The starting design was an 83-residue helical minibinder set against an ASCH domain-containing protein from an unclassified Butyrivibrio. Every structure and outcome here reflects a computed view of the interface, and none was measured in a laboratory.

Target: MKALSVHPYYAMAIISGRKTIEIRSWDTAYRGDILICSTAKKQRGCISSHALGVVTLKDIRRFDRGDCEGSLLPPEDYIYHYFVDYAWVLENPRPIMPFEIKGKLSLWNYDGDIDIIPEADWKPAIVYDEDIEQYVGEFFDKYWKPLLY

Starting binder: GAESFYQQIVAALKSRDPENMRKVLIAIAVYLVLQRPDPYDPRLSENKRERVTERAESMDADEARYILELFLARELGGGDEFR

Predicted starting complex, target first:
Amino acid sequence: MKALSVHPYYAMAIISGRKTIEIRSWDTAYRGDILICSTAKKQRGCISSHALGVVTLKDIRRFDRGDCEGSLLPPEDYIYHYFVDYAWVLENPRPIMPFEIKGKLSLWNYDGDIDIIPEADWKPAIVYDEDIEQYVGEFFDKYWKPLLY
Amino acid sequence: GAESFYQQIVAALKSRDPENMRKVLIAIAVYLVLQRPDPYDPRLSENKRERVTERAESMDADEARYILELFLARELGGGDEFR
């Protein structure tokens, strides 16, 4: 399976479904599933150095103003991405049993086993509370909270 | 660096010429991309001007003005004269 390193806050946002657009300065012909791995960067309240889930890369197109919402960016920030960046369109996020991994640059191949968490255990239960800016609920308590920085 | 763009943006906006606006946008965009680390794209520096130019050429005049105004208002020295 292809794998991609993403900073911890955004990696969690991708797997929770909050972030549907990933921003990169490069494109690829690959379409299909990607293992999302958080980088070693330490971010408070986030999970570093772990594979967190699988997402489907549906499409890649040039970044435009309409992509900021799905990227978790303020609308005006598109000016920093418009000229050279691509919008990687992501769908169907599925959390896995998290495991430690050392990420690599670009898309790399991960040939090990992964355990997708049963849909009944995560789909209605991954909740991000916008008012306190935190994940909450049974999924978070069981699978993510023990791994936070 | 960033100080020099203030006068170029002002001049481009006053000209109301889309080509002048695109030219300044290209210069700003190349400058900003050069400040970014990108260890995966080793050819980014070689083709940055081409990628920026290609994108800027598809831009309409209203978009070019809007983006210049946003750059002017942010870290490139403010744009009170244009607002």
């Amino acid at each position: 399976m292809k794998a991609l390193s993403v900073h911890p806050y955004y990696a969690m946002a991708i797997i929770s479904g909050r972030k549907t657009i990933e921003i990169r300065s490069w494109d690829t012909a690959y379409r299909g599933d990607i293992l999302i791995c958080s980088t070693a960067k330490k971010q408070r309240g986030c999970i570093s150095s772990h594979a967190l889930g699988v997402v489907t890369l549906k499409d890649i197109r040039r970044f435009d103003r309409g992509d900021c919402e799905g990227s978790l960016l303020p609308p005006e920030d598109y000016i920093y991405h418009y000229f050279v960046d691509y919008a990687w369109v992501l769908e169907n996020p599925r959390p896995i049993m998290p495991f430690e991994i050392k990420g690599k640059l670009s898309l790399w191949n991960y040939d090990g086993d992964i355990d997708i968490i049963p849909e009944a255990d995560w789909k209605p239960a991954i909740v991000y509370d916008e008012d306190i800016e935190q994940y909450v609920g049974e999924f978070f308590d069981k699978y993510w909270k023990p791994l936070l920085y | 660096g960033a100080e020099s763009f203030y006068q170029q943006i002002v001049a481009a906006l006053k000209s109301r010429d889309p080509e002048n606006m695109r030219k300044v946008l290209i210069a700003i965009a190349v400058y900003l991309v050069l400040q970014r680390p990108d260890p995966y794209d080793p050819r980014l520096s070689e083709n940055k001007r081409e990628r920026v130019t290609e994108r800027a050429e598809s831009m309409d005049a209203d978009e070019a003005r809007y983006i210049l105004e946003l750059f002017l208002a942010r870290e490139l020295g403010g744009g009170d004269e244009f607002r």

Three binder helices gathered around the target's stretch from E76 to D85. The binder's L25, A29, V52, R55 and M59 surrounded target F83, while its fourth helix lay along target Y78, I79 and Y80. A binder loop reached target S25, W26, L105 and S106. Below, residues are the binder's unless marked as the target's, and the reference is the best design so far.

The first mutant was L32→V/V33→I/E54→S/Y66→I. In helix 2, L32 and V33 had touched target Y80 and V84; E54 had grazed target R62, and Y66 had hydrogen-bonded to target R65. Against the reference, this was predicted to be a far poorer binder. No reliable pose emerged, leaving the cause open.

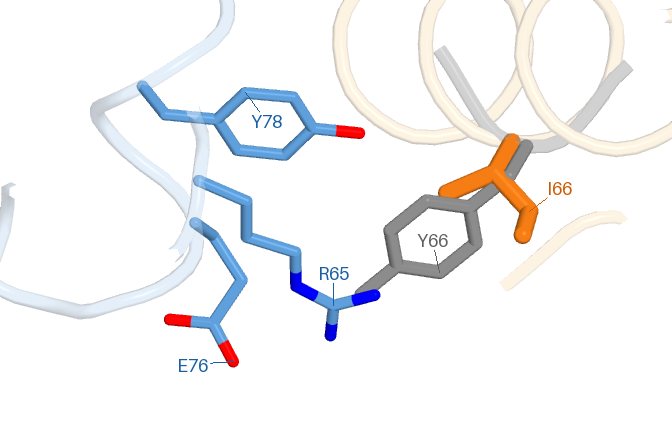
Y66→I overlaid on the earlier pose near target R65, E76 and Y78, with the old side chain gray, the new orange and the target's residues blue. The close-ups each come from a single predicted structure, whose polar contacts are dashed; only those that persist from model to model count as bonds in the text.

L25→Y/V52→I/R55→I/E63→R changed three neighbours of target F83, plus E63 at the edge of target Y78. With these mutations, the modelled complex weakened greatly. It had no dependable pose, perhaps because the fit around F83 was disturbed.

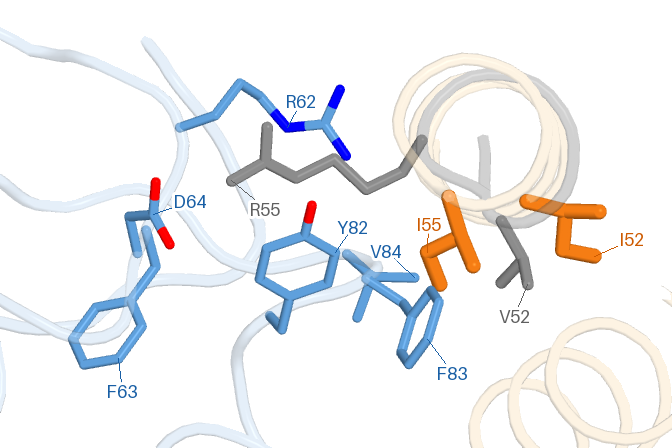
R55→I and V52→I overlaid on the earlier pose, near target R62, Y82 and F83.

R51→L replaced a helix 3 arginine that hydrogen-bonded to the backbone of target S25 and V84. For predicted binding, the result was a large loss. The binder's placement became uncertain, plausibly because leucine has neither arginine's reach nor its side-chain hydrogen-bond donors.

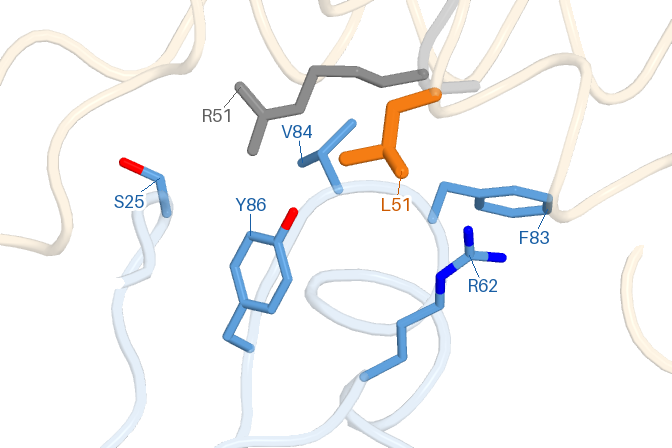
R51→L beside target S25, R62 and V84.

E63→N altered the helix 4 residue that brushed target Y78. Compared with the reference, binding was predicted to be about unchanged. N63 packed against that tyrosine and hydrogen-bonded to it, but added contacts need not improve a design, and the mutation was dropped.

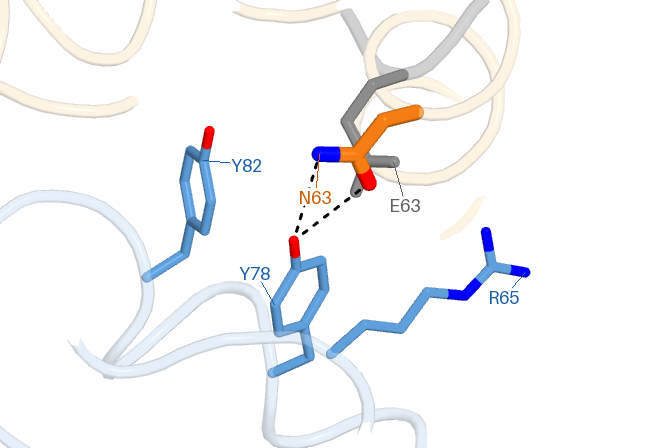
E63→N beside target R65, Y78 and Y82.

R36→K changed a loop residue salt-bridged to target D85. Owing to this mutation, the modelled complex strengthened, and the mutant became the reference. K36 lost the bridge and only grazed target Y80, while I67 gained target Y82 and Y40 left target W26. These contacts did not explain the gain.

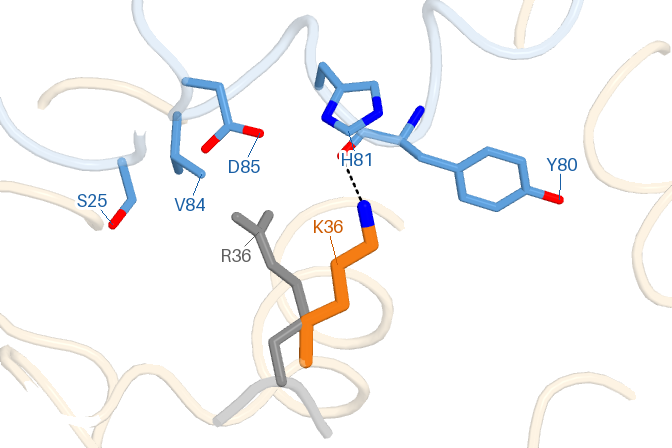
R36→K beside target Y80, V84 and D85.

Next came L25→V/R51→M/M59→L/D80→E. L25 and M59 had touched target F83, R51 had bonded to the target backbone, and D80 had no lasting partner. Predicted binding showed a gain, and all four were carried forward. V25 kept target F83, L59 touched target Y82, and M51 lay against target R62, V84 and Y86. Flexible methionine may have mimicked arginine's hydrocarbon stem, though no mutation could be credited alone.

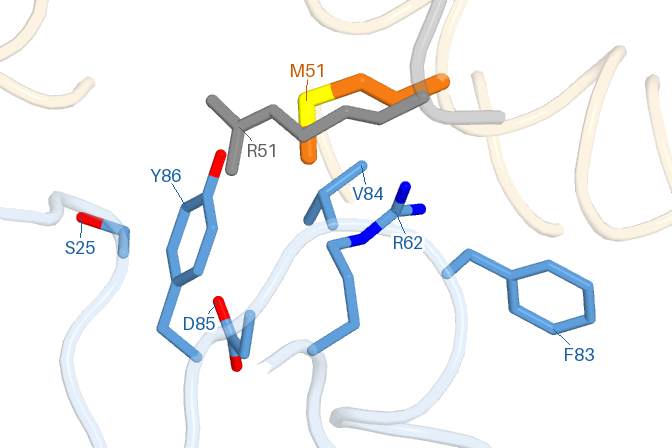
R51→M beside target R62, V84 and Y86.

In Y40→M/M51→S/R55→Y/I67→W, the old residues had contacts including target W26, V84, Y82 and I79, respectively. Set against the reference, the mutant was predicted to bind far less well. No trustworthy pose remained; losing R55's hydrogen bonds to the backbone of target F63 and Y82 was one possible cause.

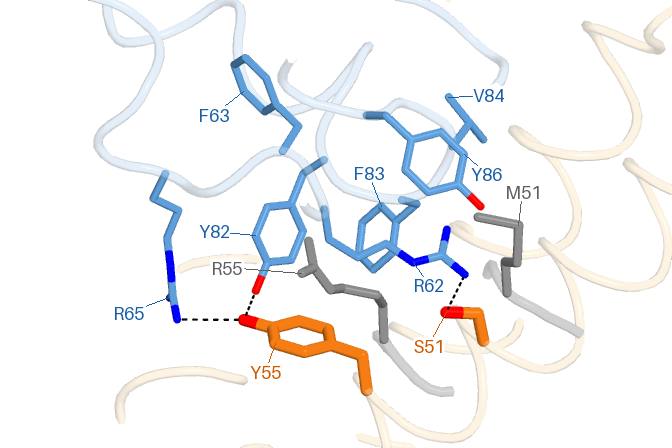
R55→Y and M51→S beside target R62, F63, Y82 and V84.

M51→L exchanged the methionine lying on target R62, V84 and Y86. This weakened the computed complex sharply. Leucine kept the first two contacts but missed Y86, and E54 lost its salt bridge to target R62. Leucine had now failed here twice, suggesting that reach and flexibility mattered beyond hydrophobicity.

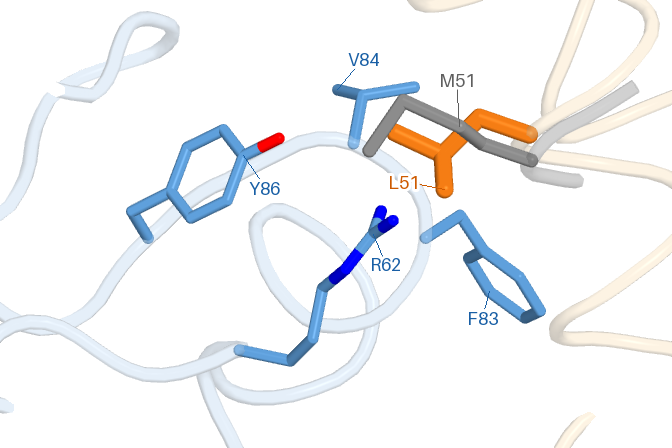
M51→L beside target R62, V84 and Y86.

L32→I reshaped the helix 2 side chain resting on target Y80. In predicted binding, the result was near parity, and the reference stood. Isoleucine still touched that ring, and R74 gained target E76. Position 32 apparently tolerated a change in branching.

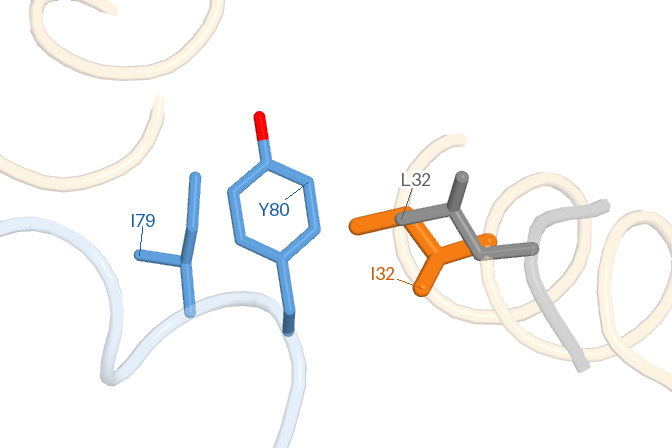
L32→I beside target I79 and Y80.

V25→A/M51→E/R55→K/L70→M changed V25 and R55 on target F83, M51 on target V84, and L70 on target E76 and I79. The prediction was a much poorer binder than the reference. Its pose was unresolved, though lysine, despite keeping the charge, probably could not reproduce R55's hydrogen bonds.

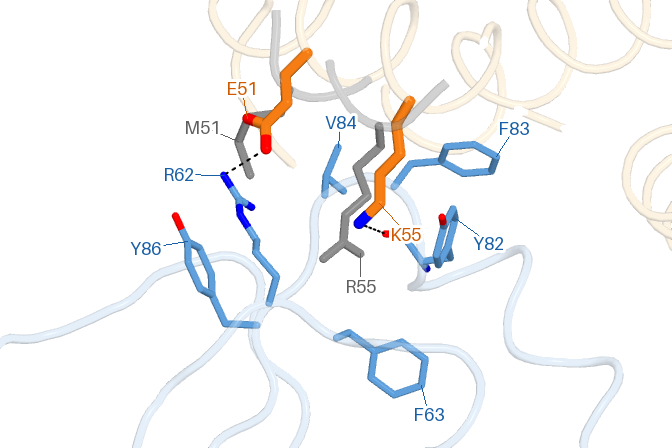
R55→K and M51→E beside target R62, F63, Y82 and V84.

V25→A/L32→M/Y40→R/R55→L altered the same two neighbours of target F83, along with L32 on target Y80 and Y40 on target W26. Together they greatly weakened the modelled complex. No convincing pose formed, as with every replacement of R55, although that arginine was never mutated alone.

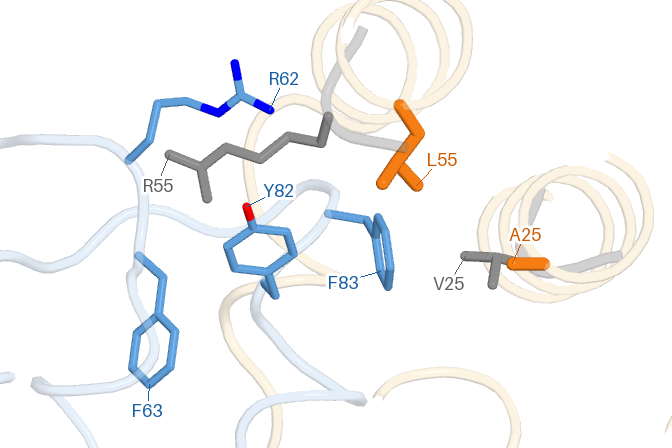
R55→L and V25→A overlaid on the earlier pose, near target R62, Y82 and F83.

D38→K/E54→D/L59→G/F71→E involved a hydrogen bond to target S25, a salt bridge to target R62, and packing against target Y82 and I79. Computed binding showed a heavy loss. The binder could not be placed reliably; removing one hydrophobic side chain and making another charged may have contributed.

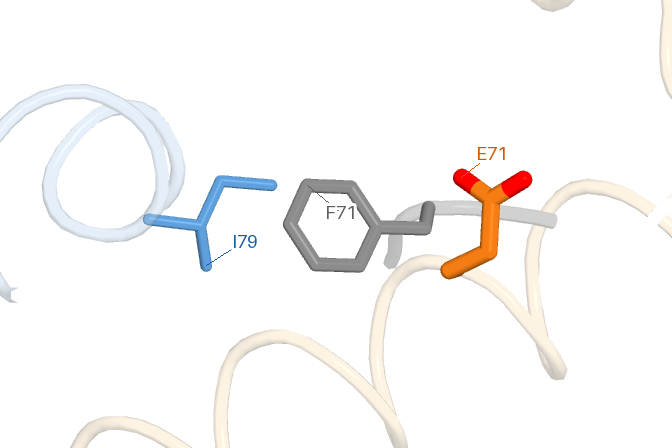
F71→E overlaid on the earlier pose, near target I79.

In L32→A/V52→A/E54→M/I67→V, the old residues had met target Y80, F83, R62 and I79, respectively. Relative to the reference, far weaker binding was predicted. There was no clear pose, possibly because three hydrophobic side chains shrank while a salt-bridging charge disappeared.

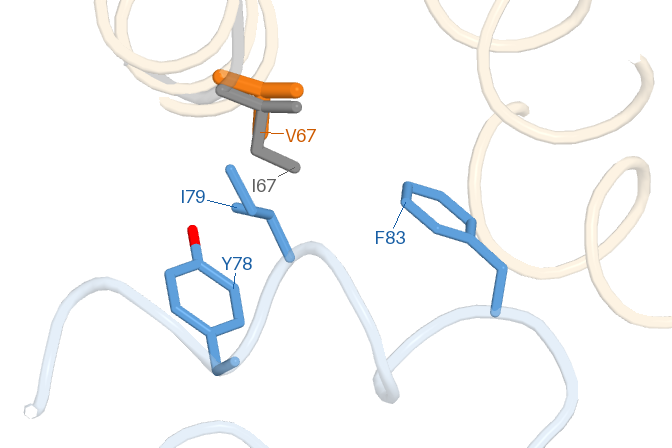
I67→V overlaid on the earlier pose, near target Y78, I79 and F83.

L32→Q/Y40→S/M51→R/V52→I changed residues touching target Y80, W26, V84 and F83, in that order. With this set, the predicted complex strengthened, and all four entered the reference. Q32 kept target Y80, S40 hydrogen-bonded to the backbone of target S106, and R51 regained its bonds to the target backbone. I52 touched target F83 and V84 and made a backbone-to-backbone hydrogen bond with the former. Better packing and polar anchoring probably combined, but their shares could not be separated.

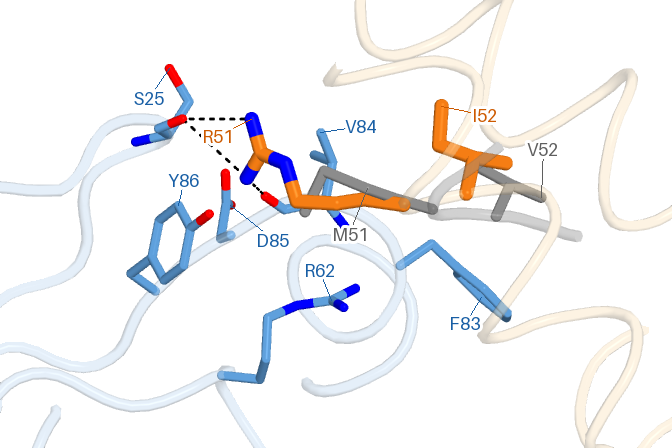
M51→R and V52→I beside target S25, R62, F83 and V84.

A2→D/I28→V/S40→T/F71→A changed two residues without stable target contacts, plus S40 on target W26 and S106, and F71 on target I79 and Y80. The result for expected binding was a large loss. T40 only skimmed target L105, A71 scarcely reached target I79, and R51 lost its bonds to target S25 and R62. Both the loop and helix 4 seemed to have loosened.

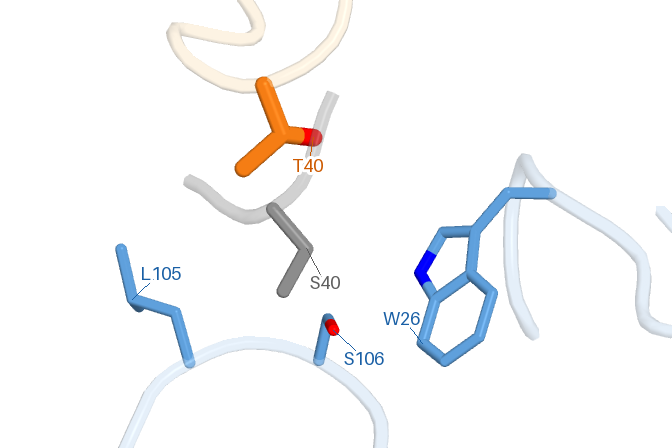
S40→T beside target W26, L105 and S106.

I52→F replaced the helix 3 isoleucine lying on target F83 and V84. Against the reference, it was predicted to leave a far poorer binder. No pose could be trusted, and the ring was probably too bulky for this spot.

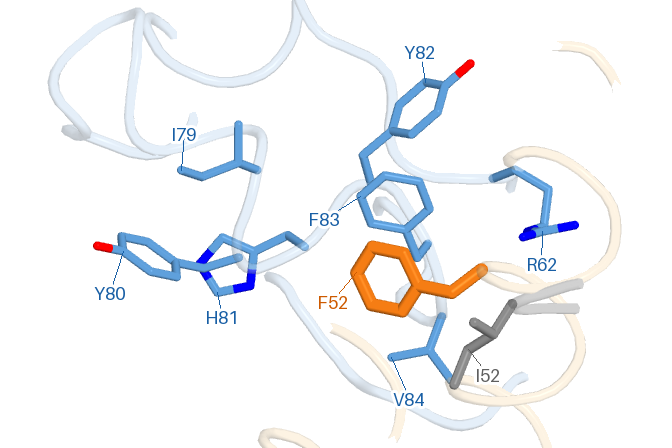
I52→F overlaid on the earlier pose, near target Y82, F83 and V84.

I52→L put an isomer at the same contact with target F83 and V84. Owing to this swap, the modelled complex weakened severely. The pose was again uncertain. Since size was conserved, shape was the likely cause: isoleucine and the original valine branch at the beta carbon, whereas leucine branches farther out.

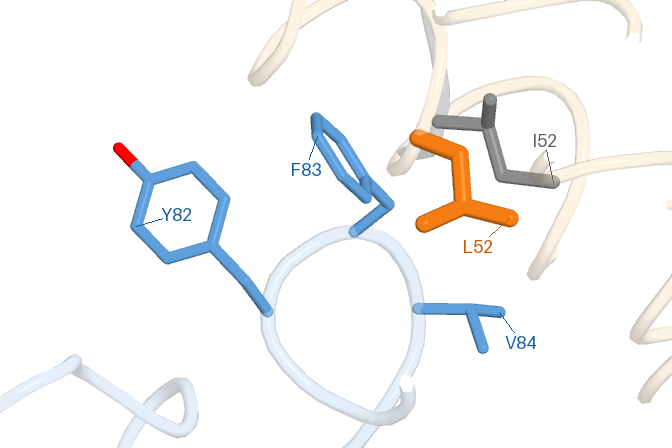
I52→L overlaid on the earlier pose, near target Y82, F83 and V84.

In V25→M/R51→F/Y66→W/F71→W, V25 had touched target F83, R51 the target backbone, Y66 target R65 and Y78, and F71 target I79 and Y80. Predicted binding fell far below the reference. All four new side chains found packing, but the hydrogen bonds from positions 51, 66 and 40 vanished, suggesting that bulk could not replace them.

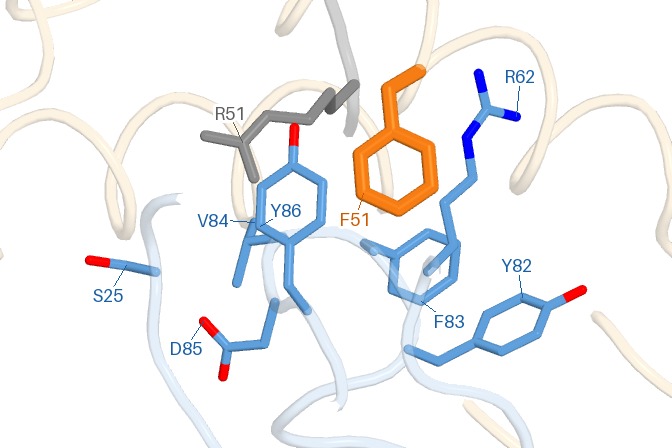
R51→F beside target R62, F83 and V84.

The best design overall was therefore the fourteenth mutant, which differed from the start by L25→V/L32→Q/R36→K/Y40→S/V52→I/M59→L/D80→E. It was predicted to bind far better than the starting design, with a confidently modelled interface.

Final binder: GAESFYQQIVAALKSRDPENMRKVVIAIAVYQVLQKPDPSDPRLSENKRERITERAESLDADEARYILELFLARELGGGEEFR

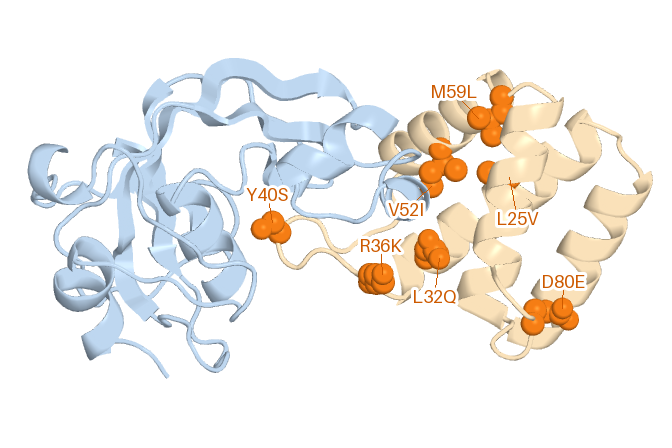
The final complex, with the target pale blue, the binder pale orange and side chains that differ from the start as orange spheres.

For this target, the predictions favor a hydrophobic cradle around target F83, built from V25, A29, I52, A56, L59 and I67, with a beta-branched residue at 52. Beside it, they favor a long, flexible side chain at 51, either arginine or methionine, and arginine at 55; both arginines can hydrogen-bond to the target backbone. L70 and F71 cover target I79, flanked by salt bridges from E54 to target R62 and from R74 to target D77. In the loop, lysine is preferred to arginine at 36, and serine at 40 can bond to target S106.

The clearest things to avoid are leucine at 51 and leucine or phenylalanine at 52, each tested alone. The predictions also disfavor replacing R55 or F71 and trimming several hydrophobic contacts at once, though that evidence comes only from combined mutations.